A nanobody against a Sphingomonadales phosphotyrosine protein phosphatase

A loop phenylalanine, with a methionine next to it, gives this site on a Sphingomonadales phosphotyrosine protein phosphatase a distinctly greasy patch amid its charged and polar residues. The binder is a nanobody, numbered sequentially along its chain, as is the target. All structures and binding effects here come from computation, not experiment.

Target: MKKVLFVCSQNRLRSPTAEQIFADHPGIEVSSAGTNADADNPLTPELVRWADMIFVMERTHREKLQRRFRGDLKSARIICLSIPDDYAFMDDGLVRLLRAKVGPHLPWKQPYQVVSGFSLATAPSPPHIRA

Starting nanobody: QVQLVESGGGLVQAGGSLRLSCTASGYTLSDTIMAWYRQAPGKERELVAAINRDGITGYADSVKGRFTISRDNTKNTVSLQMDSLKPEDTAVYYCNARAKLEDRPPRETFWGQGTQVTVSS

The two are predicted to dock like this:
Amino acid sequence: MKKVLFVCSQNRLRSPTAEQIFADHPGIEVSSAGTNADADNPLTPELVRWADMIFVMERTHREKLQRRFRGDLKSARIICLSIPDDYAFMDDGLVRLLRAKVGPHLPWKQPYQVVSGFSLATAPSPPHIRA
Amino acid sequence: QVQLVESGGGLVQAGGSLRLSCTASGYTLSDTIMAWYRQAPGKERELVAAINRDGITGYADSVKGRFTISRDNTKNTVSLQMDSLKPEDTAVYYCNARAKLEDRPPRETFWGQGTQVTVSS
Repeated sequence: MKKVLFVCSQNRLRSPTAEQIFADHPGIEVSSAGTNADADNPLTPELVRWADMIFVMERTHREKLQRRFRGDLKSARIICLSIPDDYAFMDDGLVRLLRAKVGPHLPWKQPYQVVSGFSLATAPSPPHIRA
Repeated sequence: QVQLVESGGGLVQAGGSLRLSCTASGYTLSDTIMAWYRQAPGKERELVAAINRDGITGYADSVKGRFTISRDNTKNTVSLQMDSLKPEDTAVYYCNARAKLEDRPPRETFWGQGTQVTVSS
């Protein structure tokens, strides 16, 4: 189970949208946090140590994360999505952008792999989030 | 112990309406993100609607304009008003909450058991 953390400033719009739309993605456990002390879920050393992958929305979020939590990051991958603070929670454009930019980095098990030779795509399908 | 209980599902004719309700016990949901998901037989579960703590909502394209998510923090509930129902809306509908428990990162995910909605033509 890969542990994935989404980070923006306030944890109110962008990172909670990512958390919600990937909540049912197979093979991952998701959370979100904010870099600001008054964020809904502020970053903590425990949360940073928990993560195997960290998606930040902007370069400044990566800089704050690396500066403040250097000892806690260990081997976590940090990926900057370059998604500006222009979107409301669950905005259609934000959802499409998150799926396009985050999806390639997630562990995928193809839910209907017919070339396996065992049966047509009867393996449990992960929930797809369509907002 | 946090539990989510859905209600309000049933059988309805196409063009009809239903209102789903989800009540939490064992935790106050006022600072959480609440959502409804659905899963039709043989299909993947999909996000239908979500509402954040500030009341900002988002909807899947397939339900936009027909469904309305709302929350009532005094009753610790989230609701889904479903209007202009179509046969393709037939599914089990699941309530979802993501809550921060004091002693644990990350946020924990809670699911209801689901409520069946069947739309006949």

At the start, the binder's CDR2 gathers around the target's F89, its framework meets Q20, M90 and D24, and its CDR3 reaches E19, S32 and W50. Each variant is built on the best design so far, the baseline, and compared with it.

N52L/R98K is likely a wash. In CDR2, the leucine keeps the asparagine's contact with the target's F89 and also reaches R12 and P16. In CDR3, the lysine retains the salt bridge to the target's E19 but loses arginine's hydrogen bond to the V30 backbone. Gain and loss may cancel, and the baseline stays.

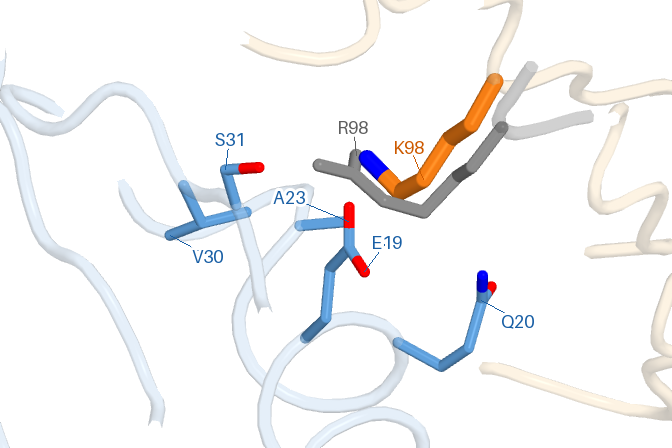
R98K near the target's E19, Q20 and V30, with the old side chain in gray, the new in orange and target residues in blue. Dashes in these pictures mark polar contacts in a single prediction; the text counts only contacts that most of the models share.

With N52S/T57M, the binder's predicted hold on the target stays about the same. Serine lies against the target's F89 as asparagine did, while the neighboring CDR2 methionine finds no lasting partner where threonine grazed that ring. Neither mutation is kept.

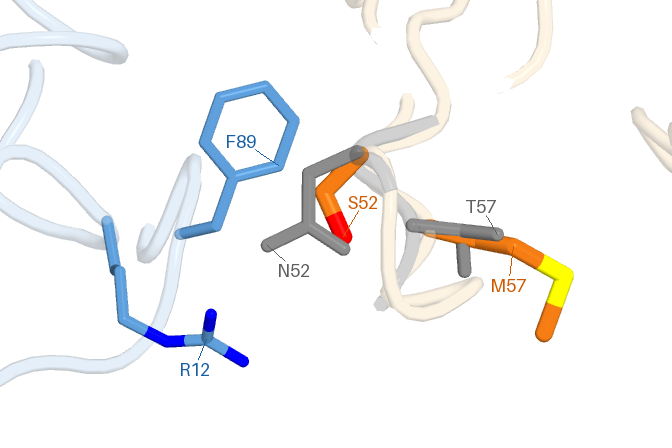
N52S/T57M with the target's R12 and F89.

The N52F/N96I variant is predicted to bind far worse than the baseline. It yields no reliable complex, so there are no new contacts to read. Phenylalanine may be too bulky beside the target's F89, and isoleucine at the base of CDR3 cannot supply N96's hydrogen bond to the target's Q20. Either could be responsible.

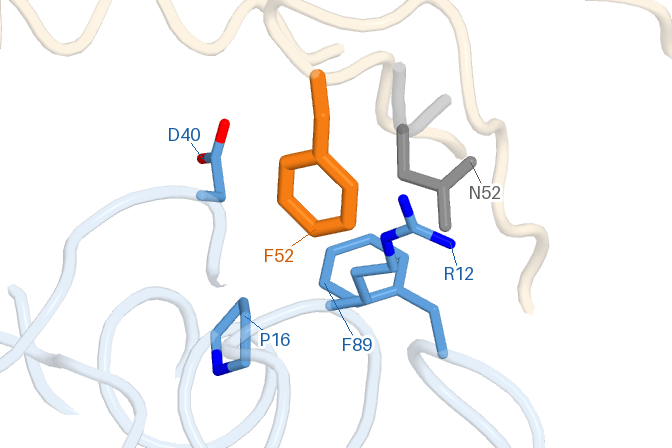
N52F among the target's R12, P16, D40 and F89.

For G58Y/Y59R, the computed change in binding is a decrease. At the end of CDR2, the new tyrosine rests on the target's M90, which glycine only brushed, and the arginine loses the old tyrosine's faint contact with D92. The pose shifts, costing framework contacts with the target's Q20, M90 and D24. A large side chain at 58 may push the binder off its seat.

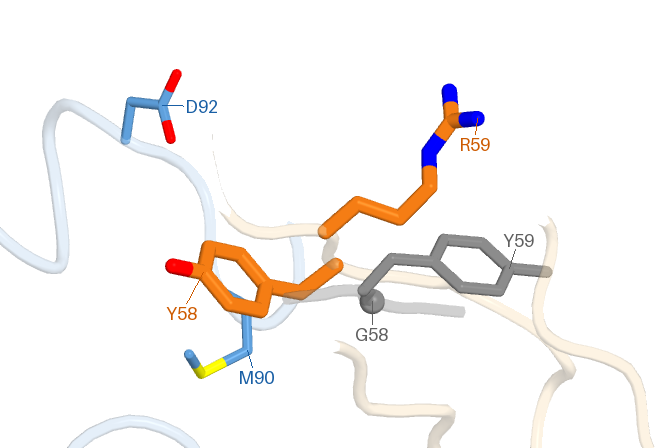
G58Y/Y59R with the target's M90 and D92.

Between P105V and the baseline, the predicted advantage goes to the variant. This CDR3 proline touched only the target's L47, whereas valine lies against E46, L47 and W50. The branched hydrophobic side chain probably covers this helical surface better, although the binder's W111 loses contact with the target's D24. As a lone mutation it earns the credit, and it joins the baseline.

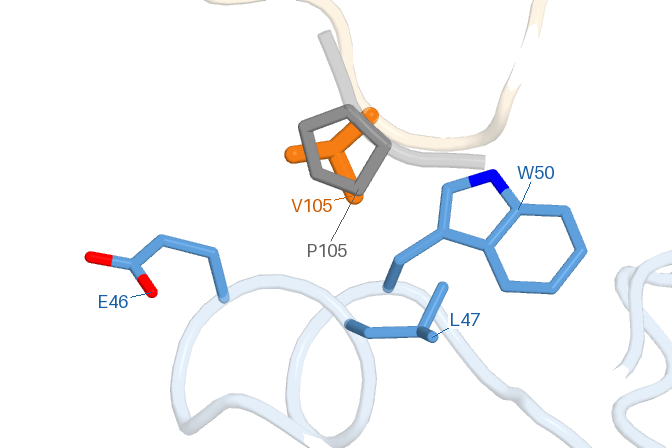
P105V against the target's E46, L47 and W50.

N52L/T57I likely makes little difference. The leucine again extends position 52 from the target's F89 to P16, while isoleucine, like the threonine before it, merely skims F89. Elsewhere contacts are traded, with the binder's I33 leaving F89 and its R107 gaining a salt bridge to the target's D40. The pair is not carried forward.

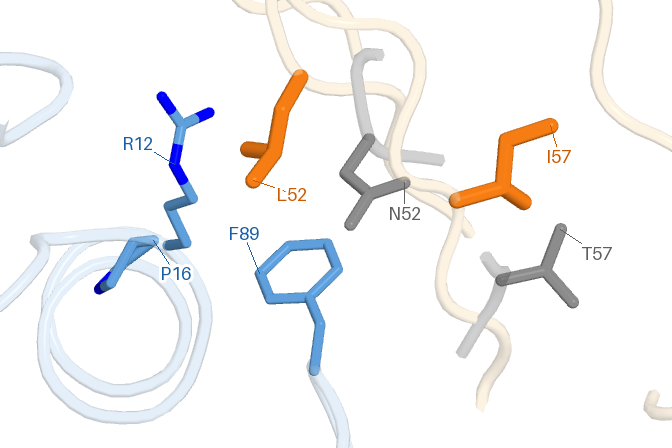
N52L/T57I with the target's R12, P16 and F89.

With I56V/R98G, the binder's grip is expected to hold about level. The shorter CDR2 valine scarcely reaches the target's F89, and glycine gives up R98's packing and salt bridge with the target's E19. The contacts do not explain why these losses cost so little. The baseline keeps both original residues.

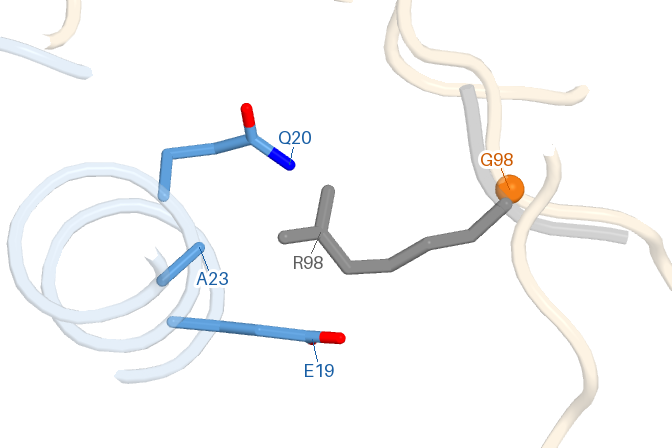
R98G near the target's E19, Q20 and A23.

Modelled binding of the I51R/K100R variant falls far below the baseline's. The CDR3 arginine hydrogen bonds to the target's N41, which lysine only grazed, and CDR2 position 51 remains marginal to F89. However, the pose moves and the binder's R107 loses its hydrogen bonds to the target's S32. Position 51 usually faces the nanobody's core, so a charge there may disturb CDR2.

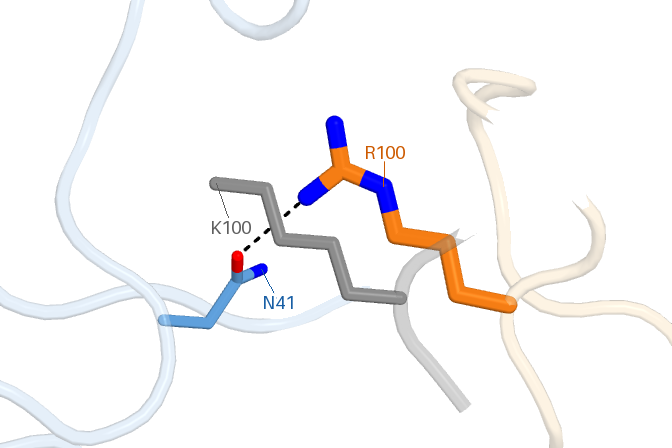
K100R beside the target's N41.

For D54S/T109N, computed binding goes up. In CDR2, serine exchanges aspartate's salt bridge to the target's R12 for hydrogen bonds with both R12 and D40. In CDR3, asparagine hydrogen bonds to the target's D24, where threonine had no stable partner. The pose shifts, bringing the binder's I56 onto the target's R12 and L13. A neutral residue may sit more comfortably near acidic D40, but the mutations are not tested apart. Both enter the baseline.

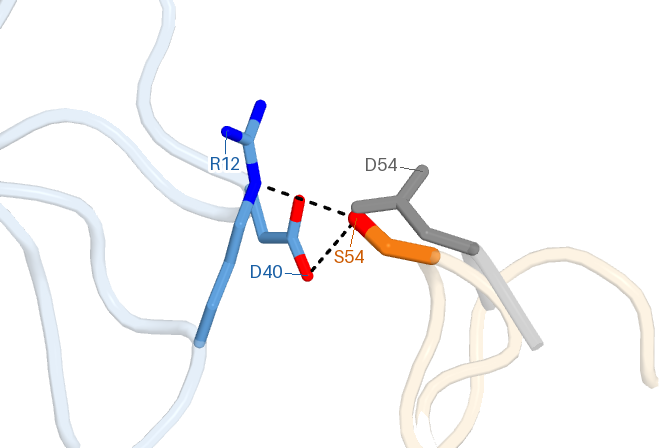
D54S with the target's R12 and D40, the old binder superimposed on the new pose.

M34S/P106G against the baseline comes out, in the prediction, in the variant's favor. Position 34 in CDR1 makes no persistent target contact before or after, and glycine trades proline's packing against the target's W50 for light touches on W50 and E29. The binder's R107 gains a salt bridge to the target's E19. A more flexible CDR3 may let that arginine settle, though an indirect effect of M34S is also possible. Both are kept.

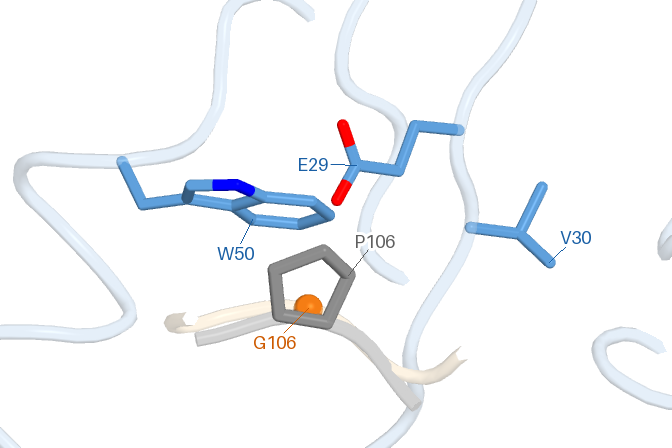
P106G near the target's E29, V30 and W50.

I33T/N52L is likely an improvement. The CDR1 threonine withdraws from the target's P16 and just brushes Q20. Leucine gives up asparagine's hydrogen bond to the target's R12 backbone and covers both P16 and F89. The binder's Y37 and L47 regain contacts with the target's Q20, while its S54 loses hydrogen bonds. Since N52L brought no net gain in earlier pairings, it may need the smaller residue at 33 or the changed pose. The pair is carried forward.

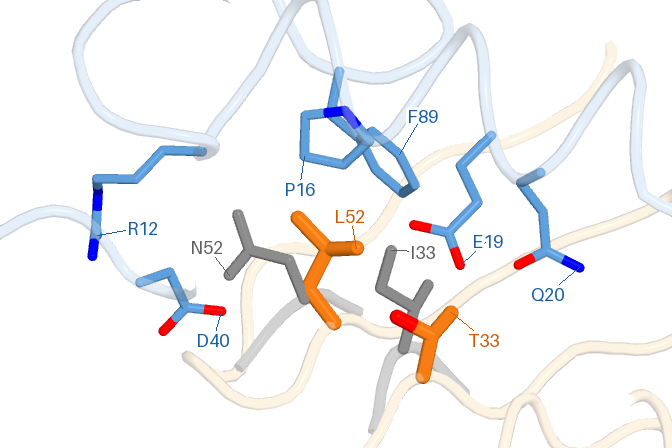
I33T/N52L with the target's R12, P16, Q20 and F89.

With R53N/R98Y, the binder's hold is predicted to loosen sharply. The CDR2 asparagine loses arginine's salt bridge and backbone hydrogen bond with the target's D40. Tyrosine still lies against the target's E19 and bonds to the V30 backbone, but cannot pair with E19's charge. Removing positive partners from both acidic residues is a plausible cause.

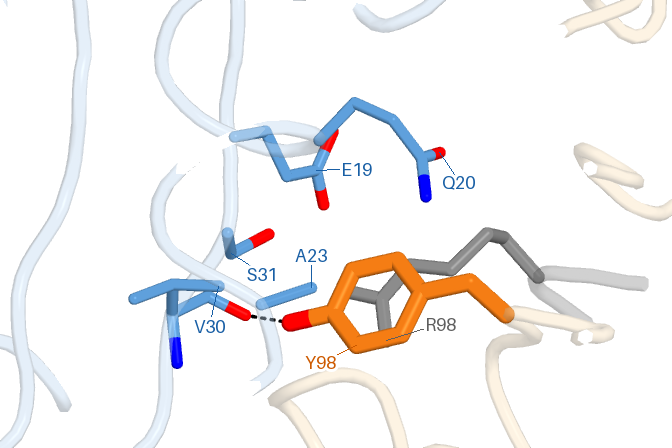
R98Y among the target's E19, Q20, A23 and V30.

The S54T/R107S variant roughly matches the baseline in predicted binding. Threonine stays at the fringe of the target's R12 and grazes D40. In CDR3, serine gives up arginine's salt bridge to the target's E19 and its bonds to S32, but hydrogen bonds to E19 and, through its backbone, to S31. These replacements may compensate. The baseline is unchanged.

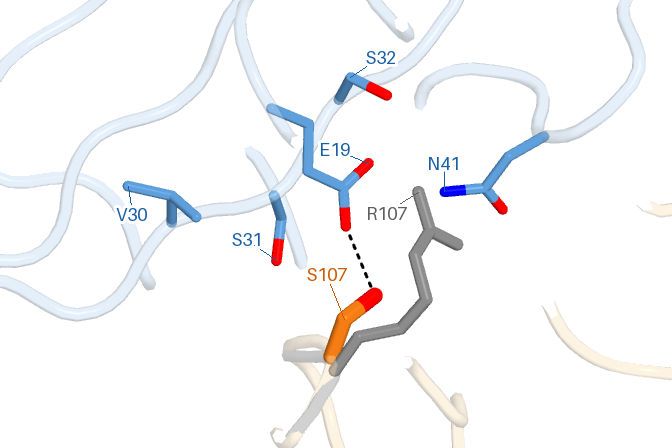
R107S with the target's E19, S31 and S32.

For S54E/R98T, the calculated change in binding is a large drop. Where serine lightly touched the target's R12, glutamate puts a negative charge close to D40. Threonine hardly reaches the target's E19 and loses arginine's salt bridge and its bond to the V30 backbone. Because R98G was tolerated on an earlier baseline, repulsion at 54 may be an important part of the damage.

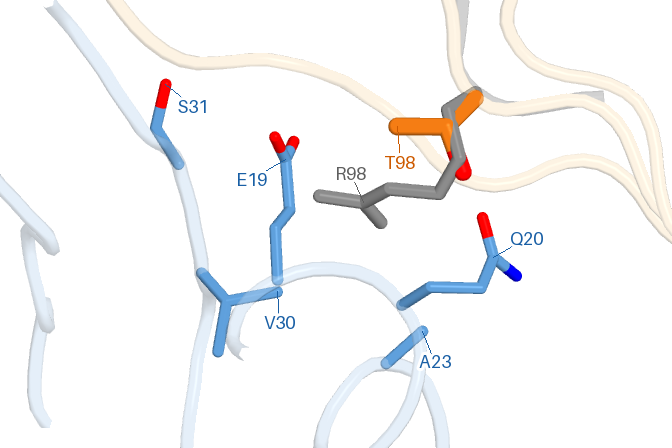
R98T near the target's E19, Q20 and V30.

Comparing I56R/R107Y with the baseline, the predicted advantage lies with the baseline. Arginine keeps isoleucine's contacts with the target's L13 and F89, but brings a charge to a hydrophobic patch. Tyrosine skims the target around E19 and S31, losing R107's salt bridge and hydrogen bonds. Unlike serine, it forms no replacement bonds, which may account for the difference.

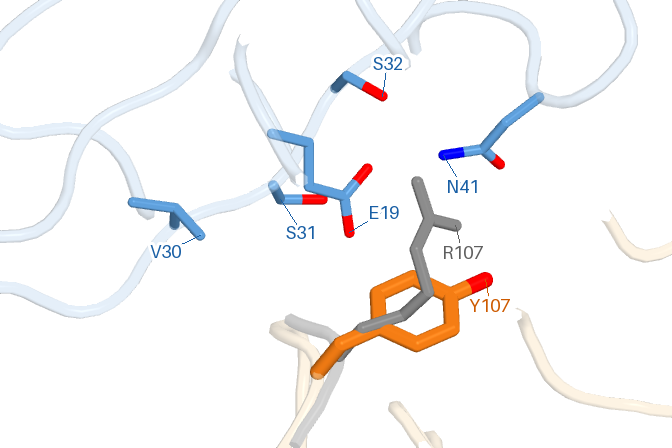
R107Y with the target's E19, V30, S31 and S32.

G58I/R98K is likely a major setback. No dependable pose emerges. The glycine sat at the edge of the target's F89 and M90, and the arginine paired with E19. Lysine was tolerated at 98 earlier, whereas both variants that enlarge 58 fare badly, so crowding at 58 is my first suspect.

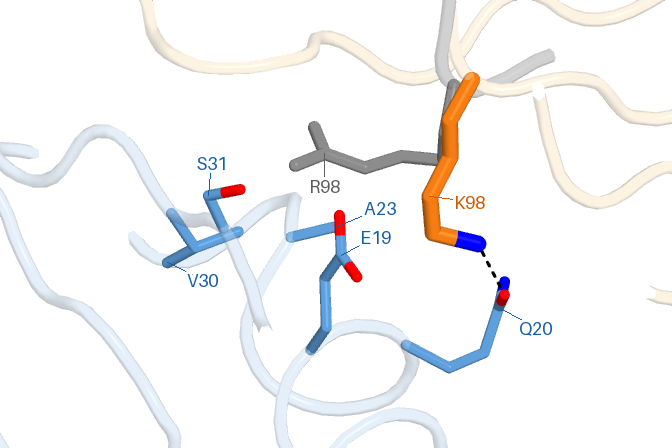
R98K near the target's E19, A23 and V30.

With R53K/R98E, the binder's grip is expected to weaken greatly. Lysine keeps the positive charge but only brushes the target's D40, losing arginine's salt bridge and backbone hydrogen bond. Glutamate turns the attraction to the target's E19 into a like-charge encounter. Both changes look unfavorable, and their shares cannot be separated.

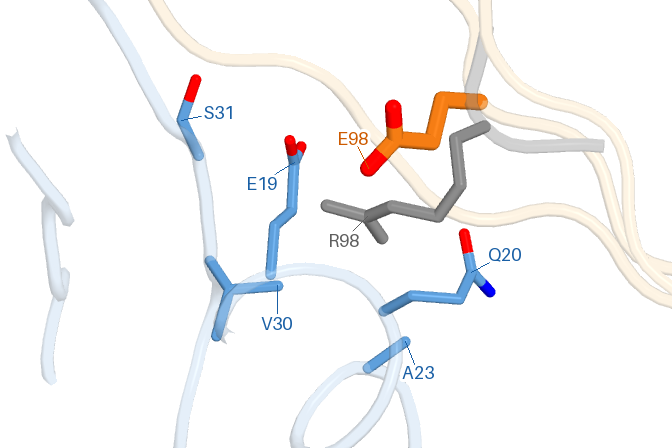
R98E beside the target's E19, Q20 and V30.

The best design overall therefore carries I33T/M34S/N52L/D54S/P105V/P106G/T109N. It is predicted to bind far better than the starting nanobody, with a confidently modelled interface.

Final nanobody: QVQLVESGGGLVQAGGSLRLSCTASGYTLSDTTSAWYRQAPGKERELVAAILRSGITGYADSVKGRFTISRDNTKNTVSLQMDSLKPEDTAVYYCNARAKLEDRVGRENFWGQGTQVTVSS

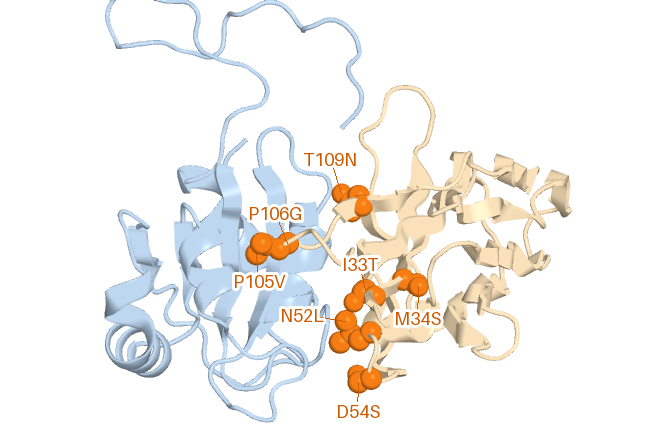
The final complex, with the target in pale blue, the binder in pale orange and side chains that differ from the start as orange spheres.

The predictions favor moderately sized hydrophobic side chains on the target's greasy patches. The binder's L52 and I56 cover the target's P16, L13 and F89, with the smaller T33 alongside, and its V105 lies against the target's E46, L47 and W50, the one gain traced to a single mutation. Glycine next door at 106 is favored in combination with S34.

Around these patches, the target appears to want positive charges and hydrogen-bond donors. The binder's R53 pairs with the target's D40, and its R98 and R107 with E19, although each of those CDR3 arginines could be replaced in a particular pairing without net loss. The binder's Y37 and N96 hydrogen bond to the target's Q20, its N109 bonds to the A23 backbone, and position 54 does well when small and neutral.

The predictions argue against acidic side chains facing the target's D40 or E19, replacing the binder's R53, enlarging its G58, putting a charge at 51, and placing aromatic rings at 52 or 107. Each of these warnings rests on paired mutations, so the blame on any one position remains an inference.